# Editing a minibinder against elongation factor Ts

Our starting design is a 93-residue minibinder that rests mainly on its second helix against bacterial elongation factor Ts. Every structure and effect described here is predicted, and none comes from a binding measurement.

Target sequence: MSITAAQVNELRKITGAGLMDCKKALTETNGDLEQAVDYLRKKGLAAASKKAGRAATEGAVGSYIHAGGKIGVLVEVNCETDFVARNDNFQAFVKDIAMHIAAASPQYVRREEVPAELLEREKEIYRAKARETGKPENIIEKIIEGQINKFYAEICLMEQNFVKDPDKTVQQFLNETISSIGENMSVRRFARFVLGEGLEKKESDFAAEVAAAAGL

Starting binder: MKEKFREILREEKSYPDFDEDDFWFMYYVARKLKVSPKDMIEIMMEEIRYLQQFEAFLKFLEKLPTKSFSPEDKKAKEAYLKKAEEEVKKRSQ

Modelled complex:
């Protein structure tokens, strides 16, 4: 059967892939939208995997200042050539990642960067809660594993659901961009500032301590 | 909750640099507050006032993915997309 413009447009909305890639995916899957989505995701992952070993030392530092200036982000995204670094598609990706970081508050780029101490502290919290259920230890271990994966998905940028399309992760968005641009890319690092974060509230915890000591 | 979302949006949209990306930020806020897409879109339309805000809102709505939306939410996007287009046209005169 011939592939219609409506089918192609729907696939484009779901995947963000280029028009010709969407048409090819629908052709290869006989118009089955769900299979075409899977086709494109597998193709993007394969293309990204082939490029992953290439040196990527060019790129850009992108920024996003949320309205009102109370949240600001800088992010470094690398690519292979300065030519691609100037490309509009690359720059749009960098901006989208900066805005995503501002909204979703990741603490790390990837799970391998999570400190062991933090991970162990979270595991102990989950273990204590799971033991209250009275379930067998092997079930508790599965519960903890699942909670840790959820923890990673909350704090690691690449594992978060992309704020502009929650059906894909940031890693999947990166893979799609690599496939489209044709160069290896990586999100290297970021900094997120929130006005007042880390500052001690009020002029005095001392005032609260005095009130408590007085029995008021 | 709907009123907390409105309060936050009111504060955020008062800044002169509020643009399309700030609508995407507010979409994330709506999801965290469990405000439906329909209610989010309705409140956004009710709260914005100026041409620049309607232009940014229109760009946001055009790109907003609806795969996970209920039929009611999809209808709201379509209806308010038309309304936003009309407001941009009217205010551009």
């Amino acid at each position: 059967m011939s592939i219609t413009a409506a089918q192609v447009n729907e696939l484009r909305k779901i995947t963000g892939a280029g028009l010709m890639d969407c048409k090819k995916a629908l052709t290869e899957t006989n118009g089955d939208l769900e299979q075409a989505v899977d086709y494109l995701r597998k193709k993007g992952l394969a293309a990204a995997s082939k490029k992953a070993g290439r040196a990527a030392t060019e790129g850009a530092v992108g920024s996003y200042i949320h309205a009102g200036g109370k949240i600001g982000v800088l992010v470094e995204v690398n690519c292979e050539t300065d030519f691609v670094a100037r490309n509009d598609n690359f720059q749009a990706f960098v901006k989208d990642i900066a805005m995503h970081i501002a909204a979703a508050s990741p603490q790390y780029v990837r799970r391998e960067e999570v400190p062991a101490e933090l991970l162990e502290r979270e595991k102990e919290i989950y273990r204590a809660k799971a033991r209250e259920t009275g379930k067998p230890e092997n079930i508790i271990e599965k519960i903890i594993e699942g909670q840790i994966n959820k923890f990673y998905a909350e704090i690691c940028l690449m594992e978060q659901n992309f704020v502009k399309d929650p059906d894909k992760t940031v890693q999947q968005f990166l893979n799609e961009t690599i496939s489209s641009i044709g160069e290896n890319m990586s999100v290297r690092r970021f900094a997120r500032f929130v006005l007042g974060e880390g500052l001690e509230k009020k002029e005095s915890d001392f005032a609260a301590e005095v009130a408590a000591a007085a029995g008021l | 909750m709907k009123e907390k979302f409105r309060e936050i949006l009111r504060e955020e949209k008062s800044y002169p640099d509020f643009d399309e990306d700030d609508f995407w930020f507010m979409y994330y806020v709506a999801r965290k507050l469990k405000v439906s897409p329909k209610d989010m879109i309705e409140i956004m339309m009710e709260e914005i006032r100026y041409l620049q805000q309607f232009e940014a809102f229109l760009k946001f709505l055009e790109k907003l993915p609806t795969k996970s939306f209920s039929p009611e939410d999809k209808k709201a996007k379509e209806a308010y997309l038309k309304k936003a287009e009309e407001e941009v046209k009217k205010r551009s005169q």

Along that helix, the binder's W24, F25 and Y28 cover a largely nonpolar target patch that includes I71, M99, A103 and V163. Binder D21 forms salt bridges with target K95 and K164, while binder E12 and D22 hydrogen-bond to target H66.

Each mutant is built on, and compared with, the best design so far, called the template. Edits always refer to binder residues.

## F25→L

Can leucine stand in for this helix 2 phenylalanine?

Result: The edit is predicted to be harmless, and the template stays. F25 touches target H66, I71, A102 and A103; leucine keeps A103 and adds target F206. Other gains, including a salt bridge from binder K4 to target E209, may compensate.

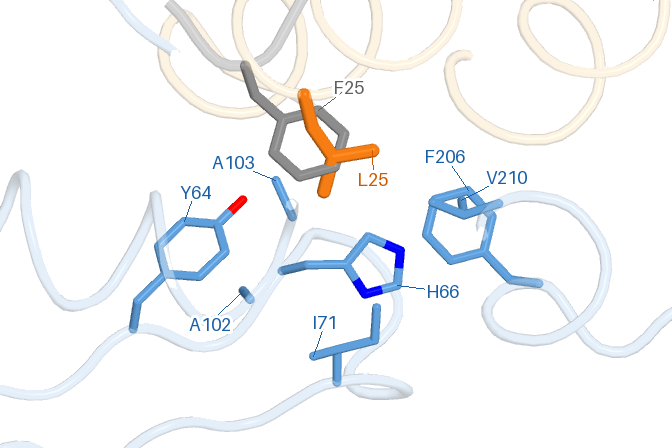
F25→L near target H66, I71 and A103, with the old side chain gray, the new one orange and target residues blue. Each close-up shows one of several predicted models, with close polar atoms joined by dashes; the discussion ignores those that don't recur across predictions.

## D17→F/D21→V

What if two aspartates become hydrophobic?

Result: This mutant is predicted to bind far more weakly and is dropped. In the template, loop residue D17 meets target A67, and D21 pairs with two target lysines. Losing those salt bridges could matter, but the mutant has no reliable placement and neither edit is isolated.

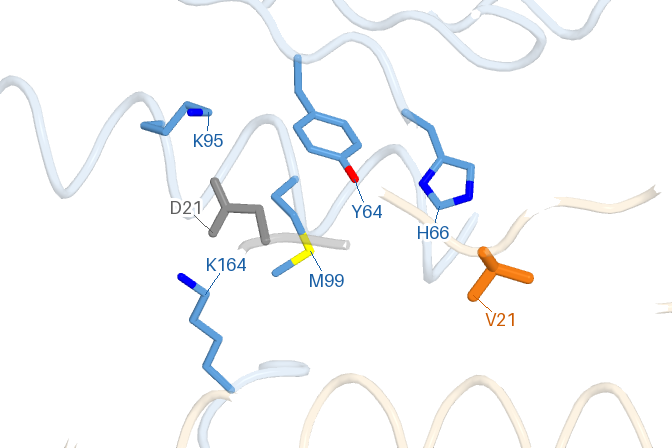
D21→V, overlaid on the earlier pose, near target K95, M99 and K164.

## D17→I/F25→T

How does isoleucine in the loop combine with threonine in helix 2?

Result: A much weaker binder is expected, so the template stays. The mutant cannot be placed with confidence. Small, polar threonine probably covers the nonpolar patch less well than phenylalanine or leucine, though replacing D17 may also contribute.

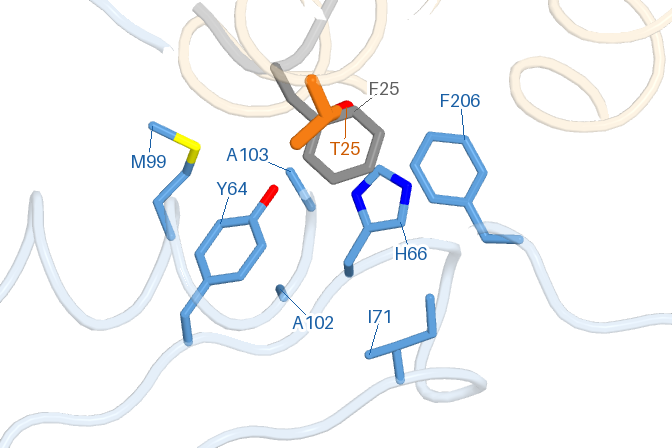
F25→T among target H66, I71, A102 and A103.

## K67→R

Does it matter which positive side chain occupies this loop position?

Result: Arginine is predicted to be helpful and joins the template. Both residues sit near the like-charged target R41, but arginine adds a salt bridge to target D167. Its longer reach and broad charged tip may make that pairing easier.

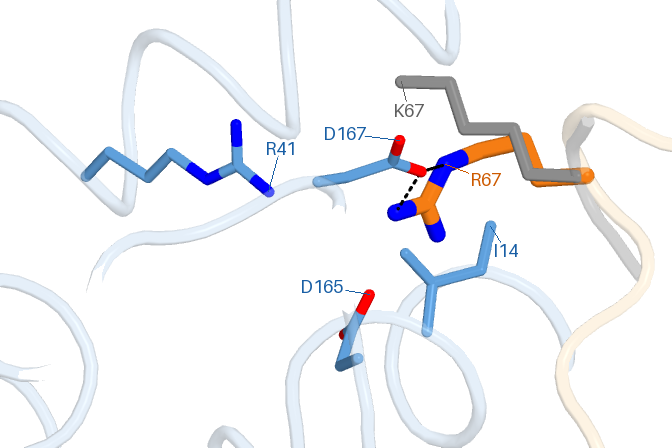
K67→R with target R41, D165 and D167.

## I8→W/R67→H

What about tryptophan in helix 1 and histidine at position 67?

Result: The pair is predicted to be very harmful and is discarded. Histidine, usually uncharged, replaces the salt bridge to target D167 with a hydrogen bond. Position 8 shifts from target F206 to V210, and binder E12 and D22 lose their close fit against target H66. Either edit could be responsible.

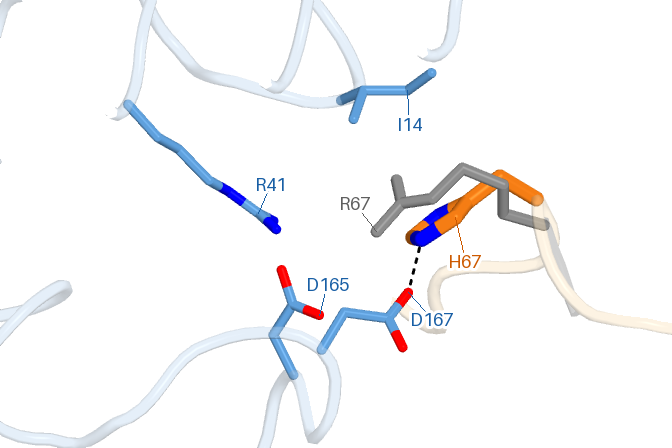
R67→H beside target R41 and D167.

## V29→A

Does trimming this helix 2 valine matter?

Result: Predicted binding is about the same, and the template keeps valine. Neither residue makes lasting contact with the target, which may explain the tolerance.

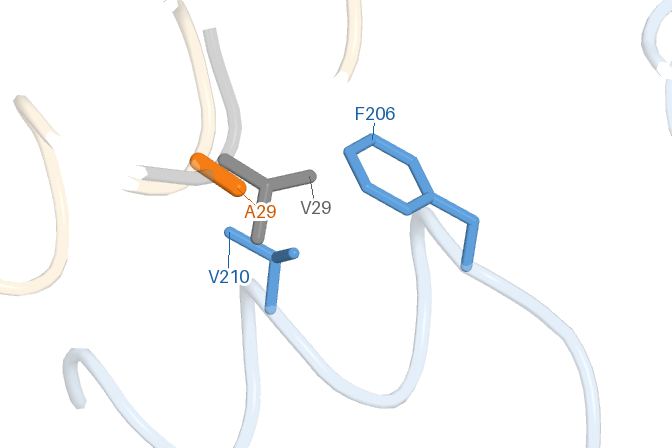
V29→A with target F206 and V210.

## E12→V/R67→L

What happens when charges in helix 1 and the loop turn nonpolar?

Result: The mutant is expected to be a far weaker binder and is set aside. No dependable pose emerges. Valine cannot reproduce E12's hydrogen bond to target H66, nor leucine R67's salt bridge to target D167, so either loss might contribute.

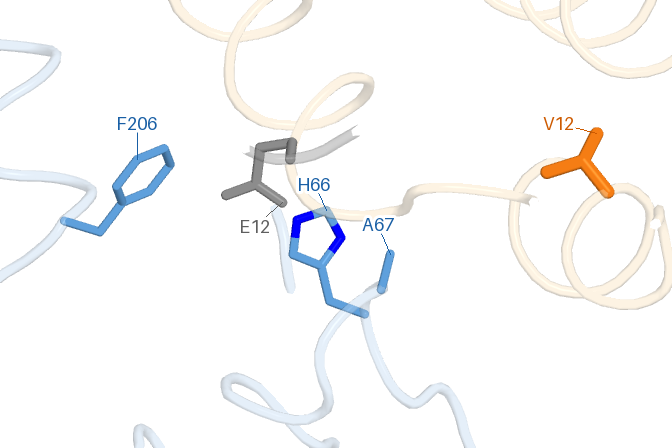
E12→V, superimposed on the earlier pose, near target H66 and A67.

## Y50→T/A79→K

What do a smaller loop residue and a new charge in helix 5 do?

Result: This mutant is predicted to bind more tightly, and both edits carry forward. Neither position consistently touches the target before or after, although binder P65 now rests against target D165. An indirect effect is plausible, but the contacts leave the cause unclear.

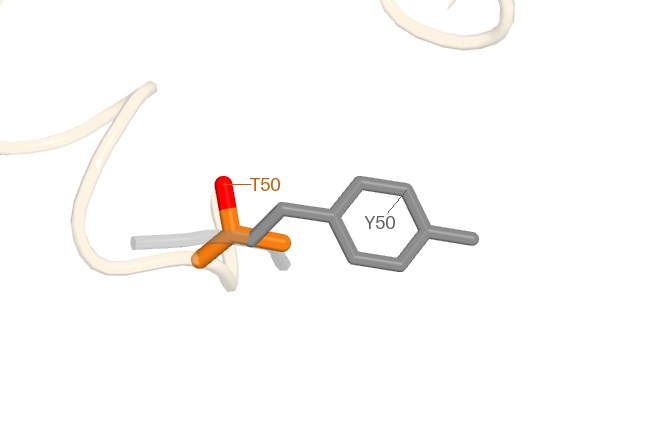
Y50→T, with no target residue close enough to show.

## I8→F

How does phenylalanine fare at this helix 1 position?

Result: The swap is predicted to be harmless, without improving the template. Isoleucine only grazes target A213, whereas phenylalanine lies against A207 and V210. Binder E7 and Y28 also gain contacts near the target's C-terminus, apparently to little effect.

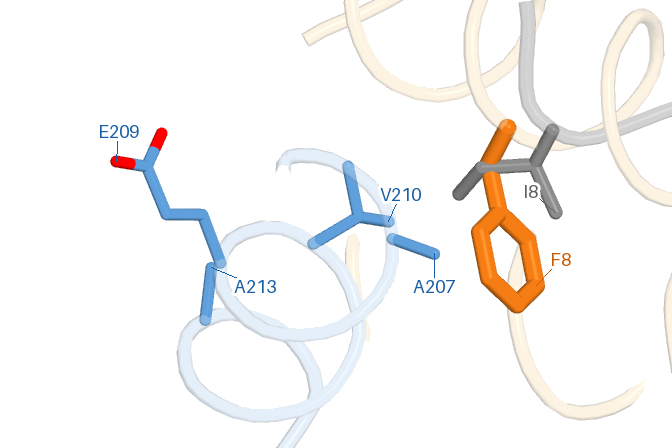
I8→F near target A207, V210 and A213.

## I8→L

And leucine in the same place?

Result: Expected binding is essentially unchanged, so isoleucine stays. The faint contact with target A213 disappears, suggesting that it contributes little.

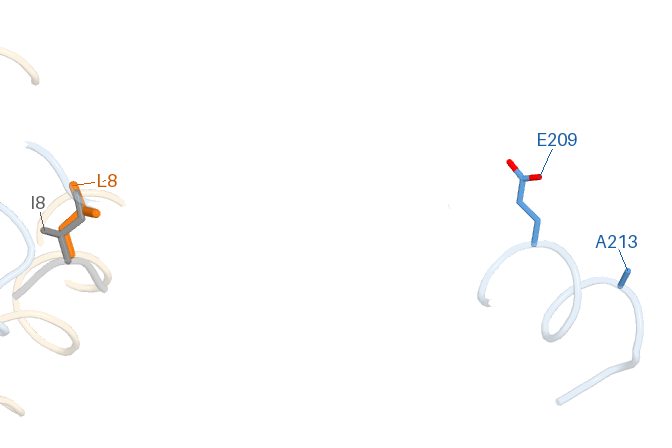
I8→L alongside target E209 and A213.

## D22→G

What if this helix 2 aspartate loses its side chain altogether?

Result: A stronger binder is expected, and glycine enters the template. D22 hydrogen-bonds to target H66 and touches A67; glycine merely brushes target Y64. Binder Y15 also loses contact with target G68, and binder R31 its hydrogen bond to the backbone of target V163.

These losses do not explain the gain. Perhaps stripping water from the aspartate costs more than its hydrogen bond repays, or glycine relieves crowding.

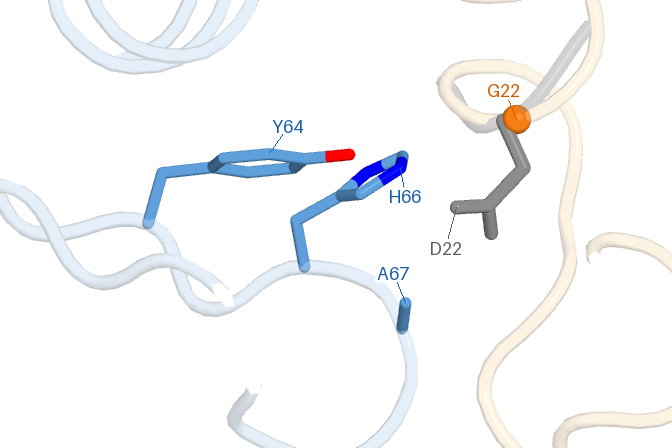
D22→G next to target Y64, H66 and A67.

## F25→K/R31→S

How does helix 2 respond to lysine and serine at these positions?

Result: The mutant is predicted to bind much more weakly and is not kept. Lysine hydrogen-bonds to target H66 and reaches Y64 and M99, but gives up the ring's contacts with I71 and A103. Serine loses R31's contact with target P166. A charge on the nonpolar patch is plausibly costly, though the two edits cannot be separated.

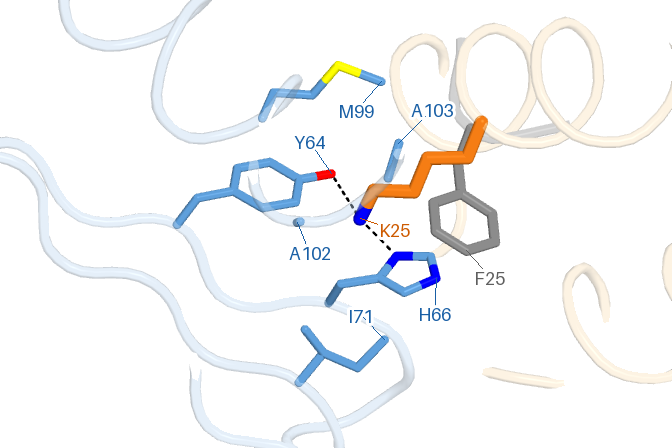
F25→K among target Y64, H66, I71 and M99.

## S68→Q

Does a longer polar side chain in this loop make a difference?

Result: Glutamine is predicted to be harmless, and serine remains. A glancing contact with target D167 becomes fuller, without evident benefit.

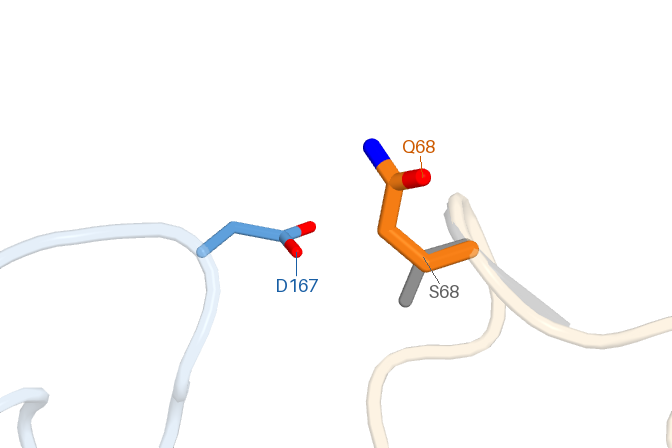
S68→Q beside target D167.

## D21→Y/I48→L

What comes of an interface tyrosine paired with a loop leucine?

Result: Predicted binding holds level, leaving the template as it is. Tyrosine keeps contact with target Y64 and M99, and trades the K164 salt bridge for contact with K95 and a hydrogen bond to D96. That exchange, plus hydrogen bonds gained by binder R31 and S68, may balance out. Position 48 has no stable target contact either way.

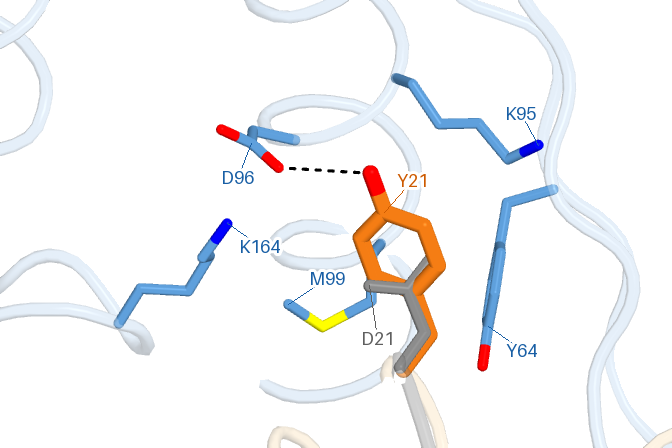
D21→Y with target Y64, K95, D96, M99 and K164.

## R67→K

What does restoring lysine do in the current template?

Result: The reversal is predicted to be harmless, though arginine is retained. By now arginine lies against target V37 and lacks its earlier bridge to D167. Lysine instead touches target E34 and pairs with D38, and both residues remain near target R41. Arginine's earlier advantage therefore seems to depend on context.

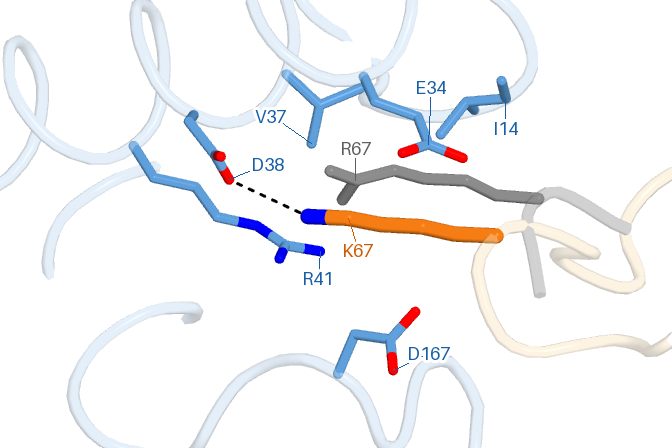
R67→K near target E34, V37, D38 and R41.

## E86→K

Does reversing a charge in helix 5 register?

Result: No real change in binding is expected, and the template stands. Neither side chain engages the target steadily, so the charge probably matters little here.

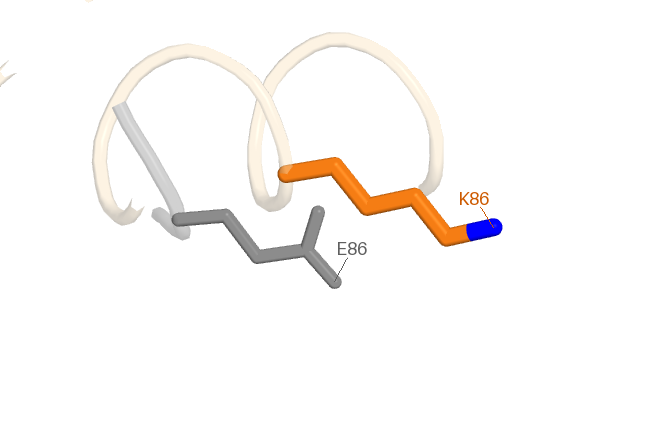
E86→K, with no target residue near enough to draw.

## E11→M

What about methionine for this helix 1 glutamate?

Result: The mutant is predicted to bind about equally well and is not adopted. Glutamate has no regular target partner, and methionine only skims target F206, presumably too lightly to count.

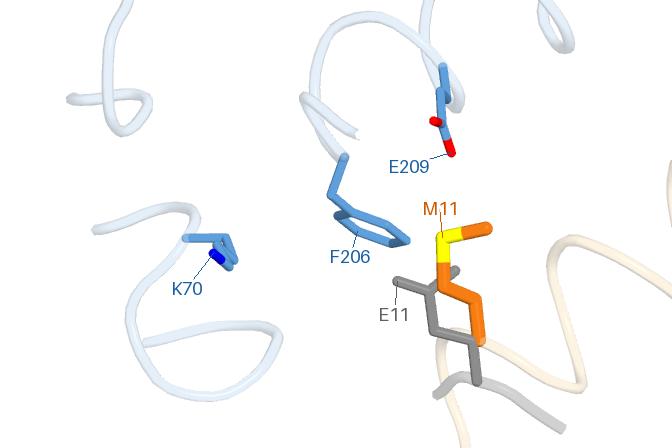
E11→M with target K70, F206 and E209.

## L9→F

How does a ring in place of this helix 1 leucine fare?

Result: This edit is predicted to be harmless, and leucine stays. Neither residue holds a target contact, and a new hydrogen bond between binder S68 and target D167 brings no clear advantage.

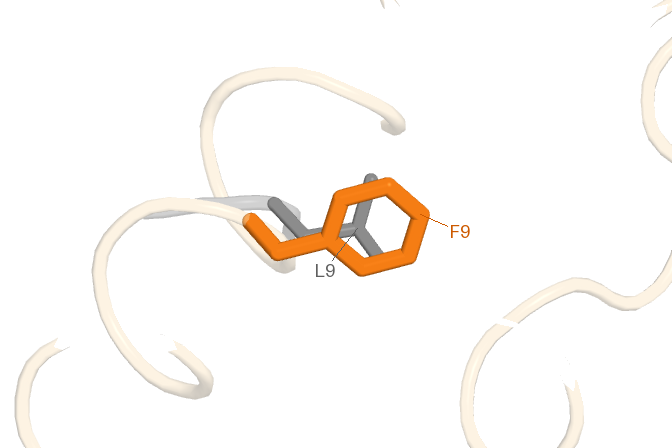
L9→F, with no target residue within drawing range.

## The overall best design

The best design combines D22→G/Y50→T/K67→R/A79→K and is predicted to bind far more tightly than the start, with a confidently modelled interface.

Final sequence: MKEKFREILREEKSYPDFDEDGFWFMYYVARKLKVSPKDMIEIMMEEIRTLQQFEAFLKFLEKLPTRSFSPEDKKAKEKYLKKAEEEVKKRSQ

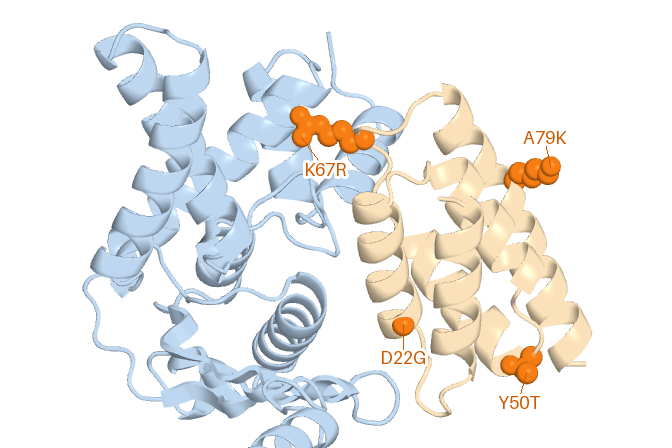
The whole final complex, with the target pale blue, the binder pale orange and side chains that differ from the start as orange spheres.

## What this target wants from a binder

The predictions favor a hydrophobic face on helix 2, with binder W24, F25 and Y28 covering target I71, M99, A103 and V163. W24 and Y28 are never varied, so their role is inferred from contacts alone. Binder position 25 accepts phenylalanine or leucine, position 21 accommodates aspartate or tyrosine, both able to make polar contacts, and position 22 favors glycine over aspartate.

Around that face, the favored design keeps binder E12 hydrogen-bonded to target H66, binder D17 hydrogen-bonded to the backbone of target G68, and a long, positive side chain at position 67. T50 and K79 help as a pair, for unclear reasons, while extra contacts near the target's C-terminus offer little.

The predictions argue against threonine or lysine at binder position 25, purely nonpolar replacements at 12, 17, 21 or 67, and the combination I8→W/R67→H. Each warning comes from double mutants, so the cost of any single edit remains uncertain.